# Shaping a minibinder for bis(5'-nucleosyl)-tetraphosphatase

The binder covers a helical face of its target, where hydrophobic side chains lie among acidic and polar ones, and reaches across to the neighbouring strands. That target is the asymmetrical bis(5'-nucleosyl)-tetraphosphatase from Parachlamydiales, and the binder is a 64-residue protein with two helices and a C-terminal tail.

Target sequence: MKLETSFGVIPLRKHSGVWEVLLVQHLGGNHWGFPKGKAEDMETSRETASRELLEETGLTIKRYLTDAEIKEHYDFIKGGEEIKKSVTYFIAEVQGKAVFQKEELFNLKWVPLFEAEAHLTFPEARNVCLQAISLFDSFDLTVN

Starting binder sequence: MSPLERLWEELREPARPLFALAKEYGPDAPVGNGMTLRDAIKALLAITIAVWDARPRRADRRPR

All structures and outcomes here come from computation rather than measurement. Each trial changes the best design so far, initially the starting binder, and is compared with it.

## Trial 1

Pro63, in the binder's tail, grazes target Gly28, Gly29, His31 and Phe122. Does changing Pro63 to Gln raise, lower or preserve binding?

Prediction: It preserves it. Glutamine brushes the same residues, suggesting that this loose contact does not need proline's rigid ring. The change is not kept.

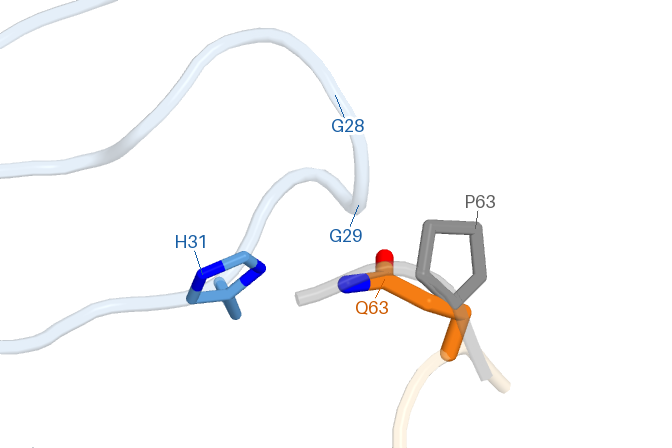
Pro63 to Gln near target Gly28, Gly29 and His31, with the old side chain gray, the new one orange and target residues blue. In every panel, a dashed line is a polar contact in that particular model; the text follows the consensus of the predictions, so the two can differ.

## Trial 2

On binder helix 2, Lys42 pairs with target Asp137 and touches Phe139, while Leu45 rests on target Leu130, Ile133 and Ser134. The tail's Asp60 makes backbone hydrogen bonds with target Asp75 and Ile77. What is the effect on binding of Lys42 to Arg, Leu45 to Arg and Asp60 to His?

Prediction: Strongly negative. No reliable binding pose emerges. Placing charge against the hydrophobic patch is a plausible cause, though the changes cannot be separated.

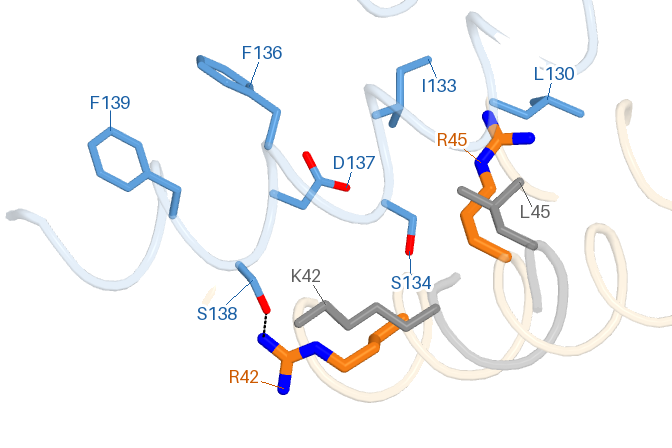
Leu45 to Arg and Lys42 to Arg, with target Leu130, Ile133, Asp137 and Phe139.

## Trial 3

Binder Pro27, between the helices, touches target Leu141, and Ile49 on helix 2 meets target Gln131. How do Pro27 to Asn and Ile49 to Gly affect binding strength?

Prediction: It decreases sharply. The binder's placement becomes uncertain. Glycine removes a packing side chain and may loosen the helix, while losing proline may slacken the loop.

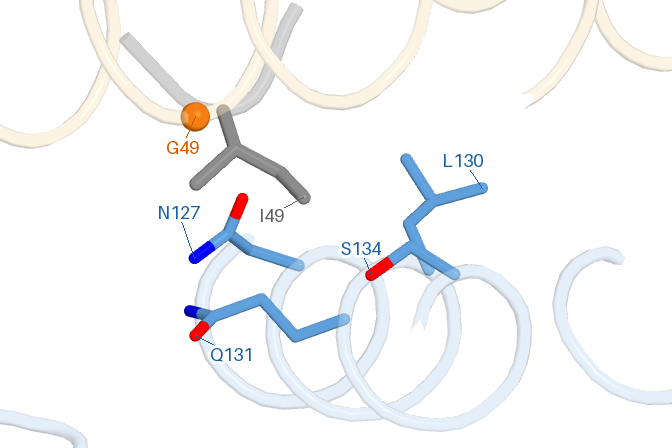
Ile49 to Gly, with target Asn127, Leu130, Gln131 and Ser134.

## Trial 4

Binder loop residue Asn33 has no stable target contact, and the tail's Pro63 has only glancing ones. What happens to binding with Asn33 to Asp and Pro63 to Gln?

Prediction: It is roughly unchanged. Asp33 finds no partner and Gln63 skims target Phe76 and Ile77, so both positions seem peripheral. Neither change is kept.

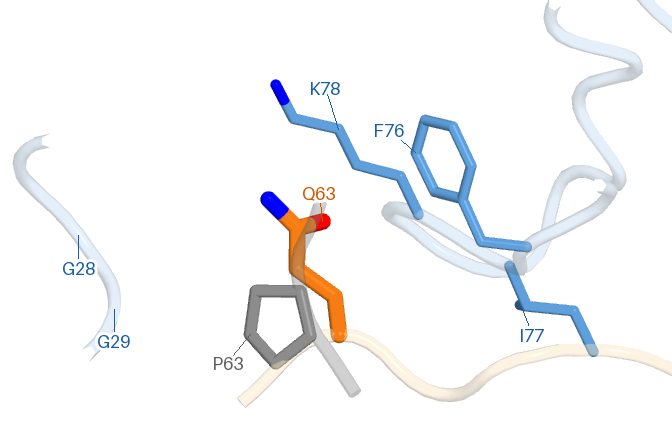
Pro63 to Gln, with target Gly28, Gly29, Phe76 and Ile77.

## Trial 5

Ala22 on binder helix 1 lacks a steady contact, while the backbone of binder Asp60 bonds to a target strand. Do Ala22 to Val and Asp60 to Tyr raise, lower or preserve binding?

Prediction: They preserve it. Val22 reaches target Phe114, and Tyr60 leans on target Ile77 without the backbone bonds. Gains and losses may cancel, and neither change is kept.

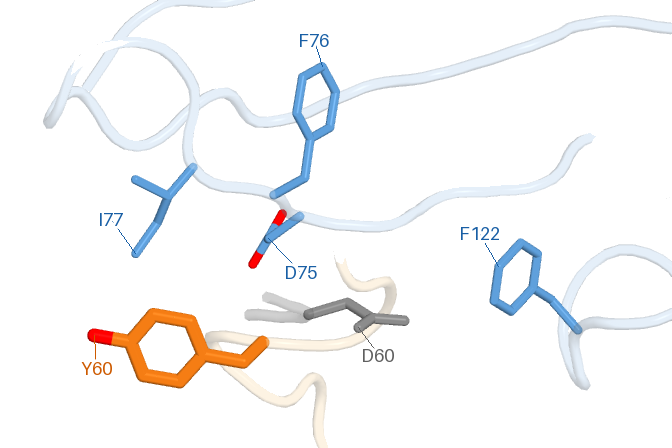
Asp60 to Tyr, with target Asp75, Phe76, Ile77 and Phe122.

## Trial 6

Binder Leu45 sits against target Leu130, Ile133 and Ser134. What is the effect on binding of Leu45 to Val?

Prediction: Negative. The complex loses its well-defined pose. Valine is also hydrophobic, but shorter and less suited to a helix, so leucine's reach and shape probably matter.

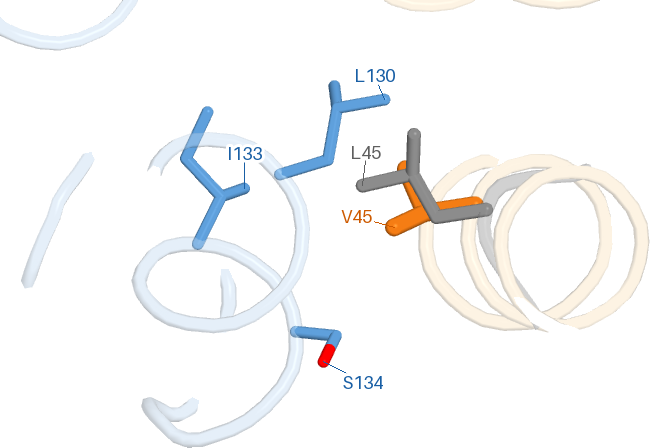
Leu45 to Val, with target Leu130, Ile133 and Ser134.

## Trial 7

Along binder helix 2, Arg38 touches target Phe139, Lys42 pairs with target Asp137, and Leu45 covers the hydrophobic patch. How do Arg38 to Tyr, Lys42 to Ile and Leu45 to Glu affect binding strength?

Prediction: It decreases greatly. The new contacts cannot be placed reliably. Burying glutamate's charge is likely costly, though the loss of lysine's salt bridge could contribute.

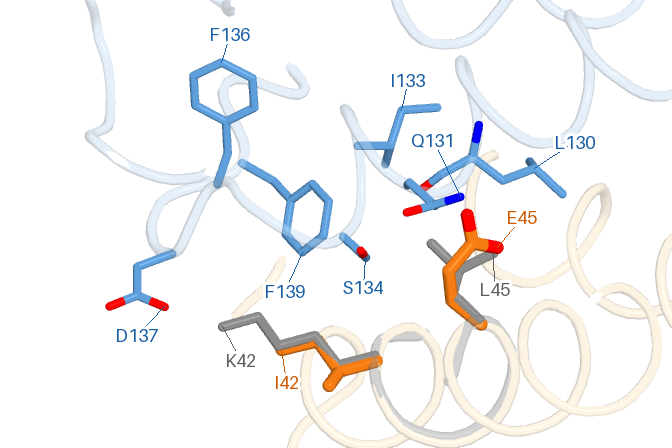
Leu45 to Glu and Lys42 to Ile, overlaid on the earlier pose near target Leu130, Ile133 and Asp137.

## Trial 8

Arg12 on binder helix 1 forms a salt bridge with target Glu117 and touches Leu130. In the tail, Asp60 bonds to a target strand and Pro63 makes light contact. What happens to binding with Arg12 to Asn, Asp60 to Tyr and Pro63 to Trp?

Prediction: It gets much weaker. No dependable pose is found. Since Tyr60 is tolerated in trial 5, suspicion falls on the short, neutral Asn12 or the bulky Trp63.

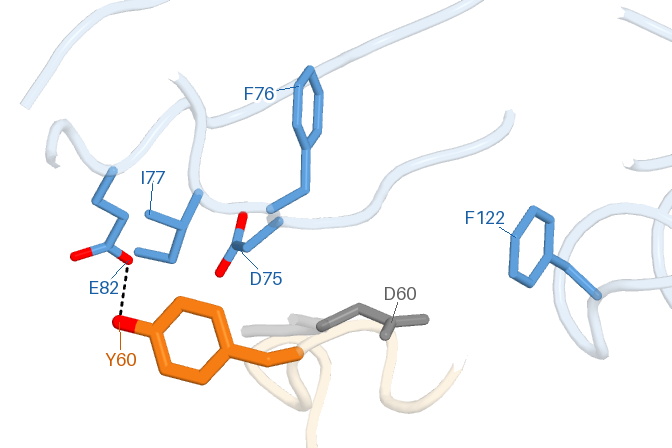
Asp60 to Tyr, with target Asp75, Ile77, Glu82 and Phe122.

## Trial 9

Binder Asp60 holds target Asp75 and Ile77 through its backbone. Does Asp60 to Ser raise, lower or preserve binding?

Prediction: It preserves it. Serine retains the backbone bond to target Asp75 and hydrogen-bonds to Glu124, while binder Arg61 pairs with target Glu82. Aspartate's side chain appears dispensable, but the starting binder remains the best design so far.

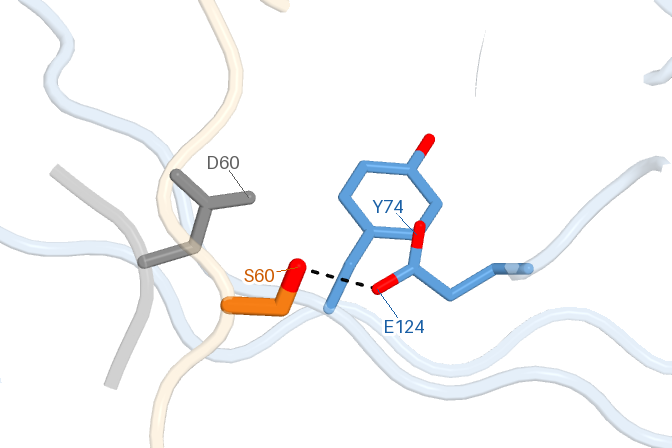
Asp60 to Ser near target Tyr74 and Glu124, with the old binder overlaid on the new pose.

## Trial 10

On binder helix 1, Pro14 has no steady contact and Arg16 forms a salt bridge with target Glu117. The tail's Arg58 grazes target Asp75. What is the effect on binding of Pro14 to Val, Arg16 to Gln and Arg58 to Ser?

Prediction: Strongly positive, and all three are carried forward. Gln16 hydrogen-bonds to target Glu117, while Val14 and Ser58 have no stable partners. Binder Arg62 gains salt bridges to target Glu72 and Glu124 and contact with Tyr74. Removing proline may steady the helix, and the tail may settle better, but no single change can be credited.

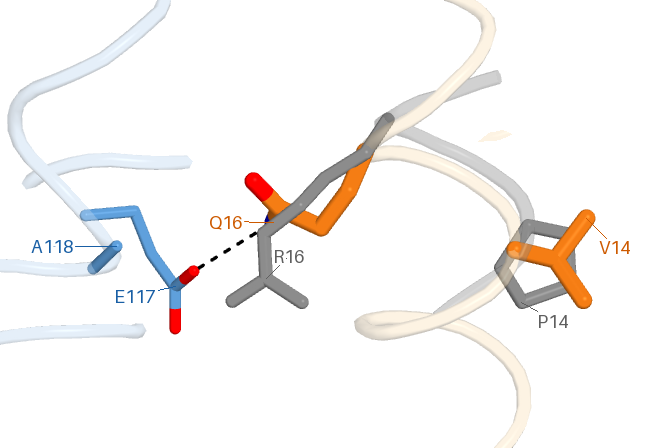
Arg16 to Gln and Pro14 to Val, with target Glu117 and Ala118.

## Trial 11

Phe19 on binder helix 1 lies against target Phe114, Leu130 and Ile133. How does Phe19 to Leu affect binding strength?

Prediction: It is essentially unaffected. Leucine misses target Leu130 but still covers Phe114 and Ile133, so an aromatic ring seems optional. Phe19 stays.

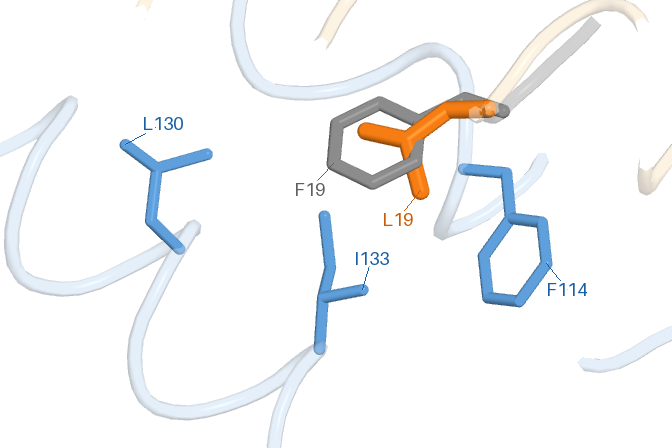
Phe19 to Leu, with target Phe114, Leu130 and Ile133.

## Trial 12

Trp8 on binder helix 1 rests on target Pro123 and Asn127, while Ile41 on helix 2 now has no steady contact. What happens to binding with Trp8 to Tyr and Ile41 to Met?

Prediction: It gets weaker. Met41 reaches target Phe114, but Tyr8 only brushes target Asn127 and Leu130. Losing tryptophan's broad ring probably outweighs the added contact.

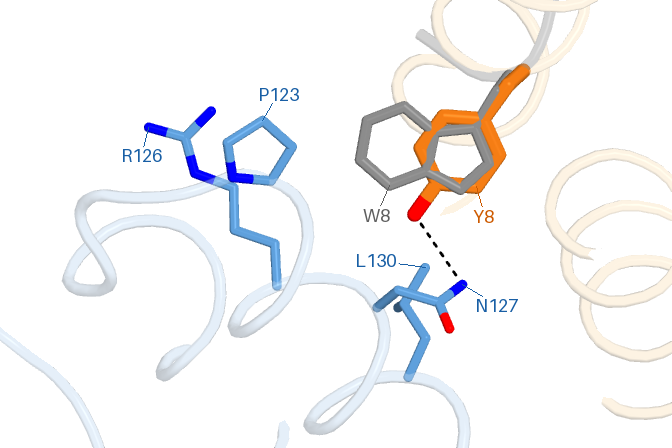
Trp8 to Tyr, with target Pro123, Asn127 and Leu130.

## Trial 13

Binder Trp8 covers target Pro123 and Asn127, and binder Arg38 now forms a salt bridge with target Asp137. Do Trp8 to Met and Arg38 to Met raise, lower or preserve binding?

Prediction: They lower it greatly. Met8 makes no lasting contact, and binder Arg12 loses its packing against target Glu117 and Leu130. Met38 trades the salt bridge for contact with target Phe114, Ile133 and Phe136, which apparently cannot compensate.

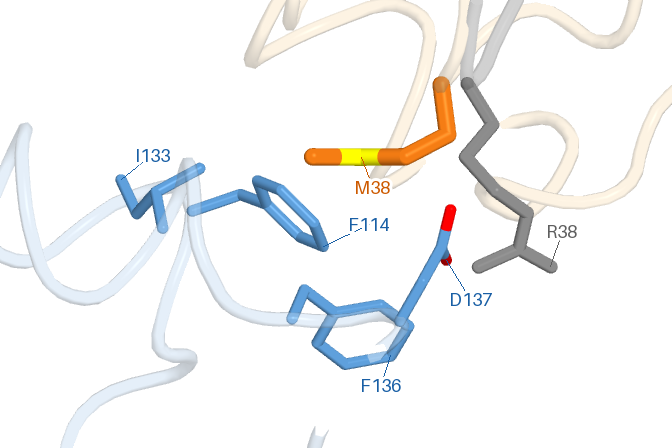
Arg38 to Met, with target Phe114, Ile133, Phe136 and Asp137.

## Trial 14

Ala15 on binder helix 1 has no stable partner, and the binder's terminal Arg64 just reaches target Lys78. What is the effect on binding of Ala15 to Leu and Arg64 to Tyr?

Prediction: Positive. Both are carried forward. Leu15 meets target Leu130, and Tyr64 settles against target Gly29, His31 and Phe122. The added packing likely outweighs a lost salt bridge between binder Arg62 and target Glu72.

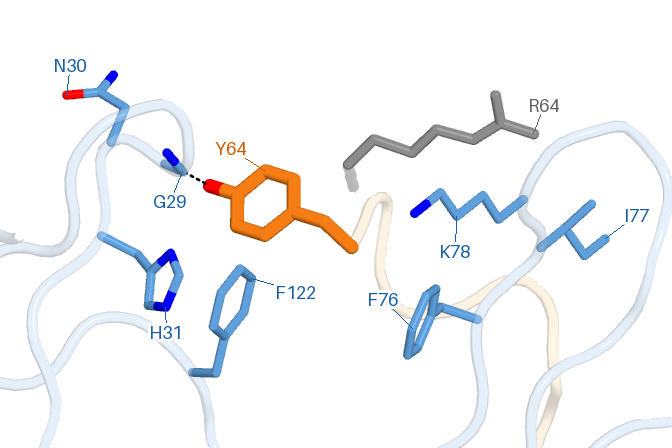
Arg64 to Tyr, with target Gly29, His31, Lys78 and Phe122.

## Trial 15

Binder Leu15 touches target Leu130, while binder Ile41 has no steady contact. How do Leu15 to Ala and Ile41 to Leu affect binding strength?

Prediction: It decreases. Neither new side chain engages the target, and binder Tyr64 loses target Phe122. This supports a role for Leu15, although the second change clouds the comparison.

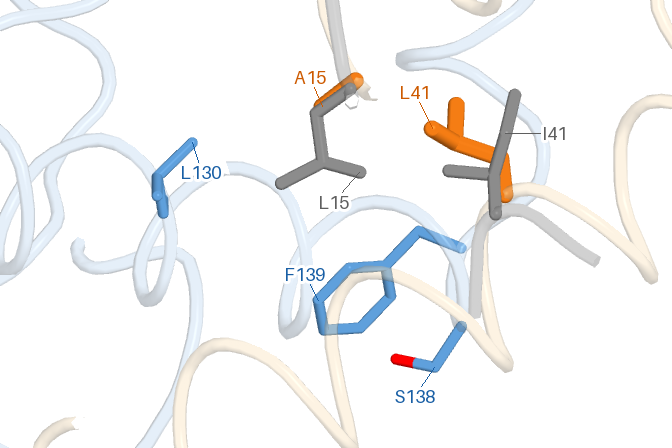
Ile41 to Leu and Leu15 to Ala, with target Leu130, Ser138 and Phe139.

## Trial 16

In the best design so far, Lys42 on helix 2 no longer has a stable target partner. What happens to binding with Lys42 to Tyr?

Prediction: It improves, and the change is kept. Tyrosine lies against target Ser134 and Phe139 and makes hydrogen bonds to Ser138, including its backbone. A ring tipped with a hydroxyl seems well matched to this partly polar, partly hydrophobic spot.

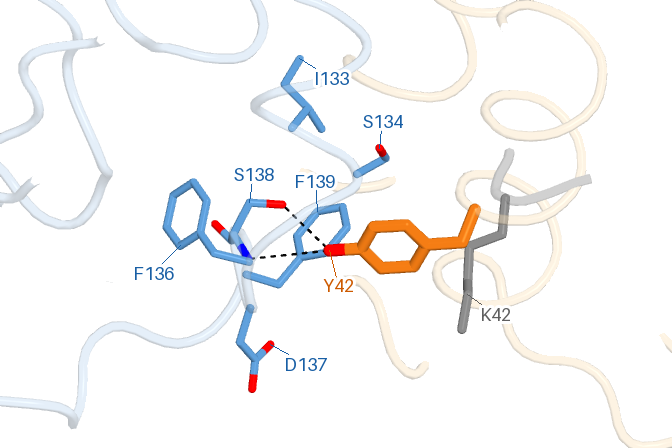
Lys42 to Tyr, with target Ser134, Ser138 and Phe139.

## Trial 17

Binder Leu45 covers target Leu130, Ile133 and Ser134, and binder Ile49 meets target Gln131. Do Leu45 to Lys and Ile49 to Val raise, lower or preserve binding?

Prediction: They lower it sharply. The binder cannot be placed with confidence. Charge on the hydrophobic patch is again the likely problem, though the smaller Val49 may add to it.

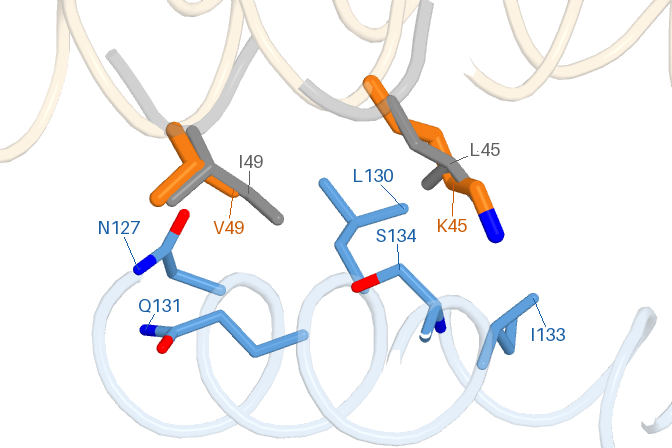
Leu45 to Lys and Ile49 to Val, with target Leu130, Gln131, Ile133 and Ser134.

## Trial 18

Binder Arg12 pairs with target Glu117 but lies near the like-charged target Arg126. Both Arg12 and binder Leu15 touch target Leu130. What is the effect on binding of Arg12 to Ile and Leu15 to Lys?

Prediction: Strongly negative. Both new residues still touch target Leu130, but the salt bridge disappears, as do the links from binder Gln16 to target Glu117 and binder Lys23 to target Glu115. Lost polar pairing and a charge beside target Leu130 may both be responsible.

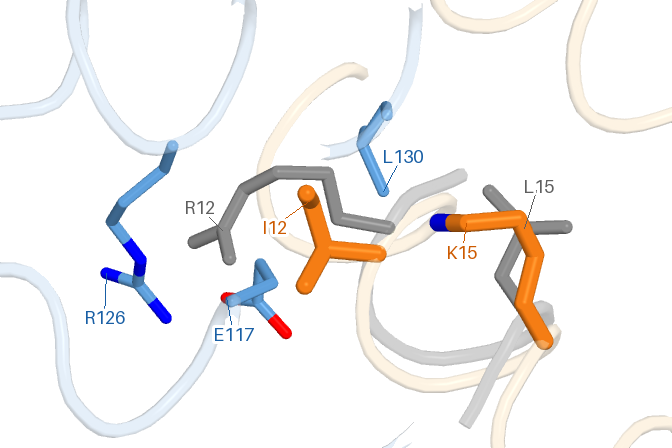
Arg12 to Ile and Leu15 to Lys, with target Glu117, Arg126 and Leu130.

## What this target wants from a binder

The best design overall comes from trial 16 and is predicted to bind far better than the start. It carries Pro14 to Val, Ala15 to Leu, Arg16 to Gln, Lys42 to Tyr, Arg58 to Ser and Arg64 to Tyr.

Final binder sequence: MSPLERLWEELREVLQPLFALAKEYGPDAPVGNGMTLRDAIYALLAITIAVWDARPRSADRRPY

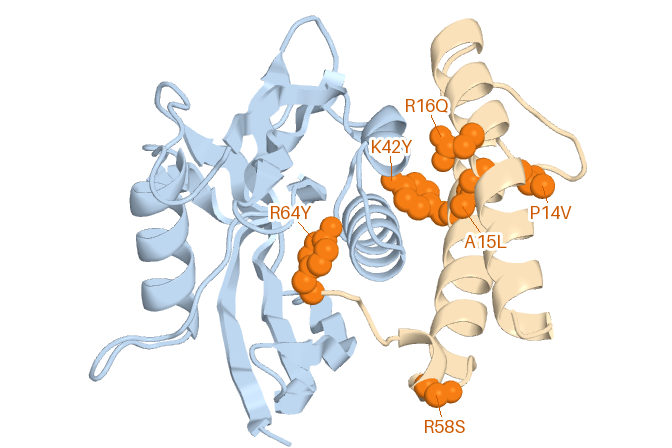
The final complex, with the target pale blue, the binder pale orange and side chains that differ from the start as orange spheres.

The predictions favor hydrophobic cover for target Phe114, Leu130 and Ile133, supplied by binder Leu45, Leu15 and either phenylalanine or leucine at position 19. Around that core, they favor the binder's broad Trp8 over target Pro123 and Asn127, its Ile49 against target Gln131, and its Arg12 and Gln16 as polar partners for target Glu117. Binder Tyr42, which combines packing with hydrogen bonds, is the only predicted gain traced to a single change.

In the tail, the favored arrangement has Arg62 against target Glu72 and Tyr74, and Tyr64 against target His31 and Phe122, while binder positions 60 and 63 tolerate some variation. The predictions argue against shortening binder Leu45. With less certainty, because the changes come in combinations, they also argue against charge at binder positions 45 or 15, smaller side chains at 8 or 49, and giving up Arg12's salt bridge.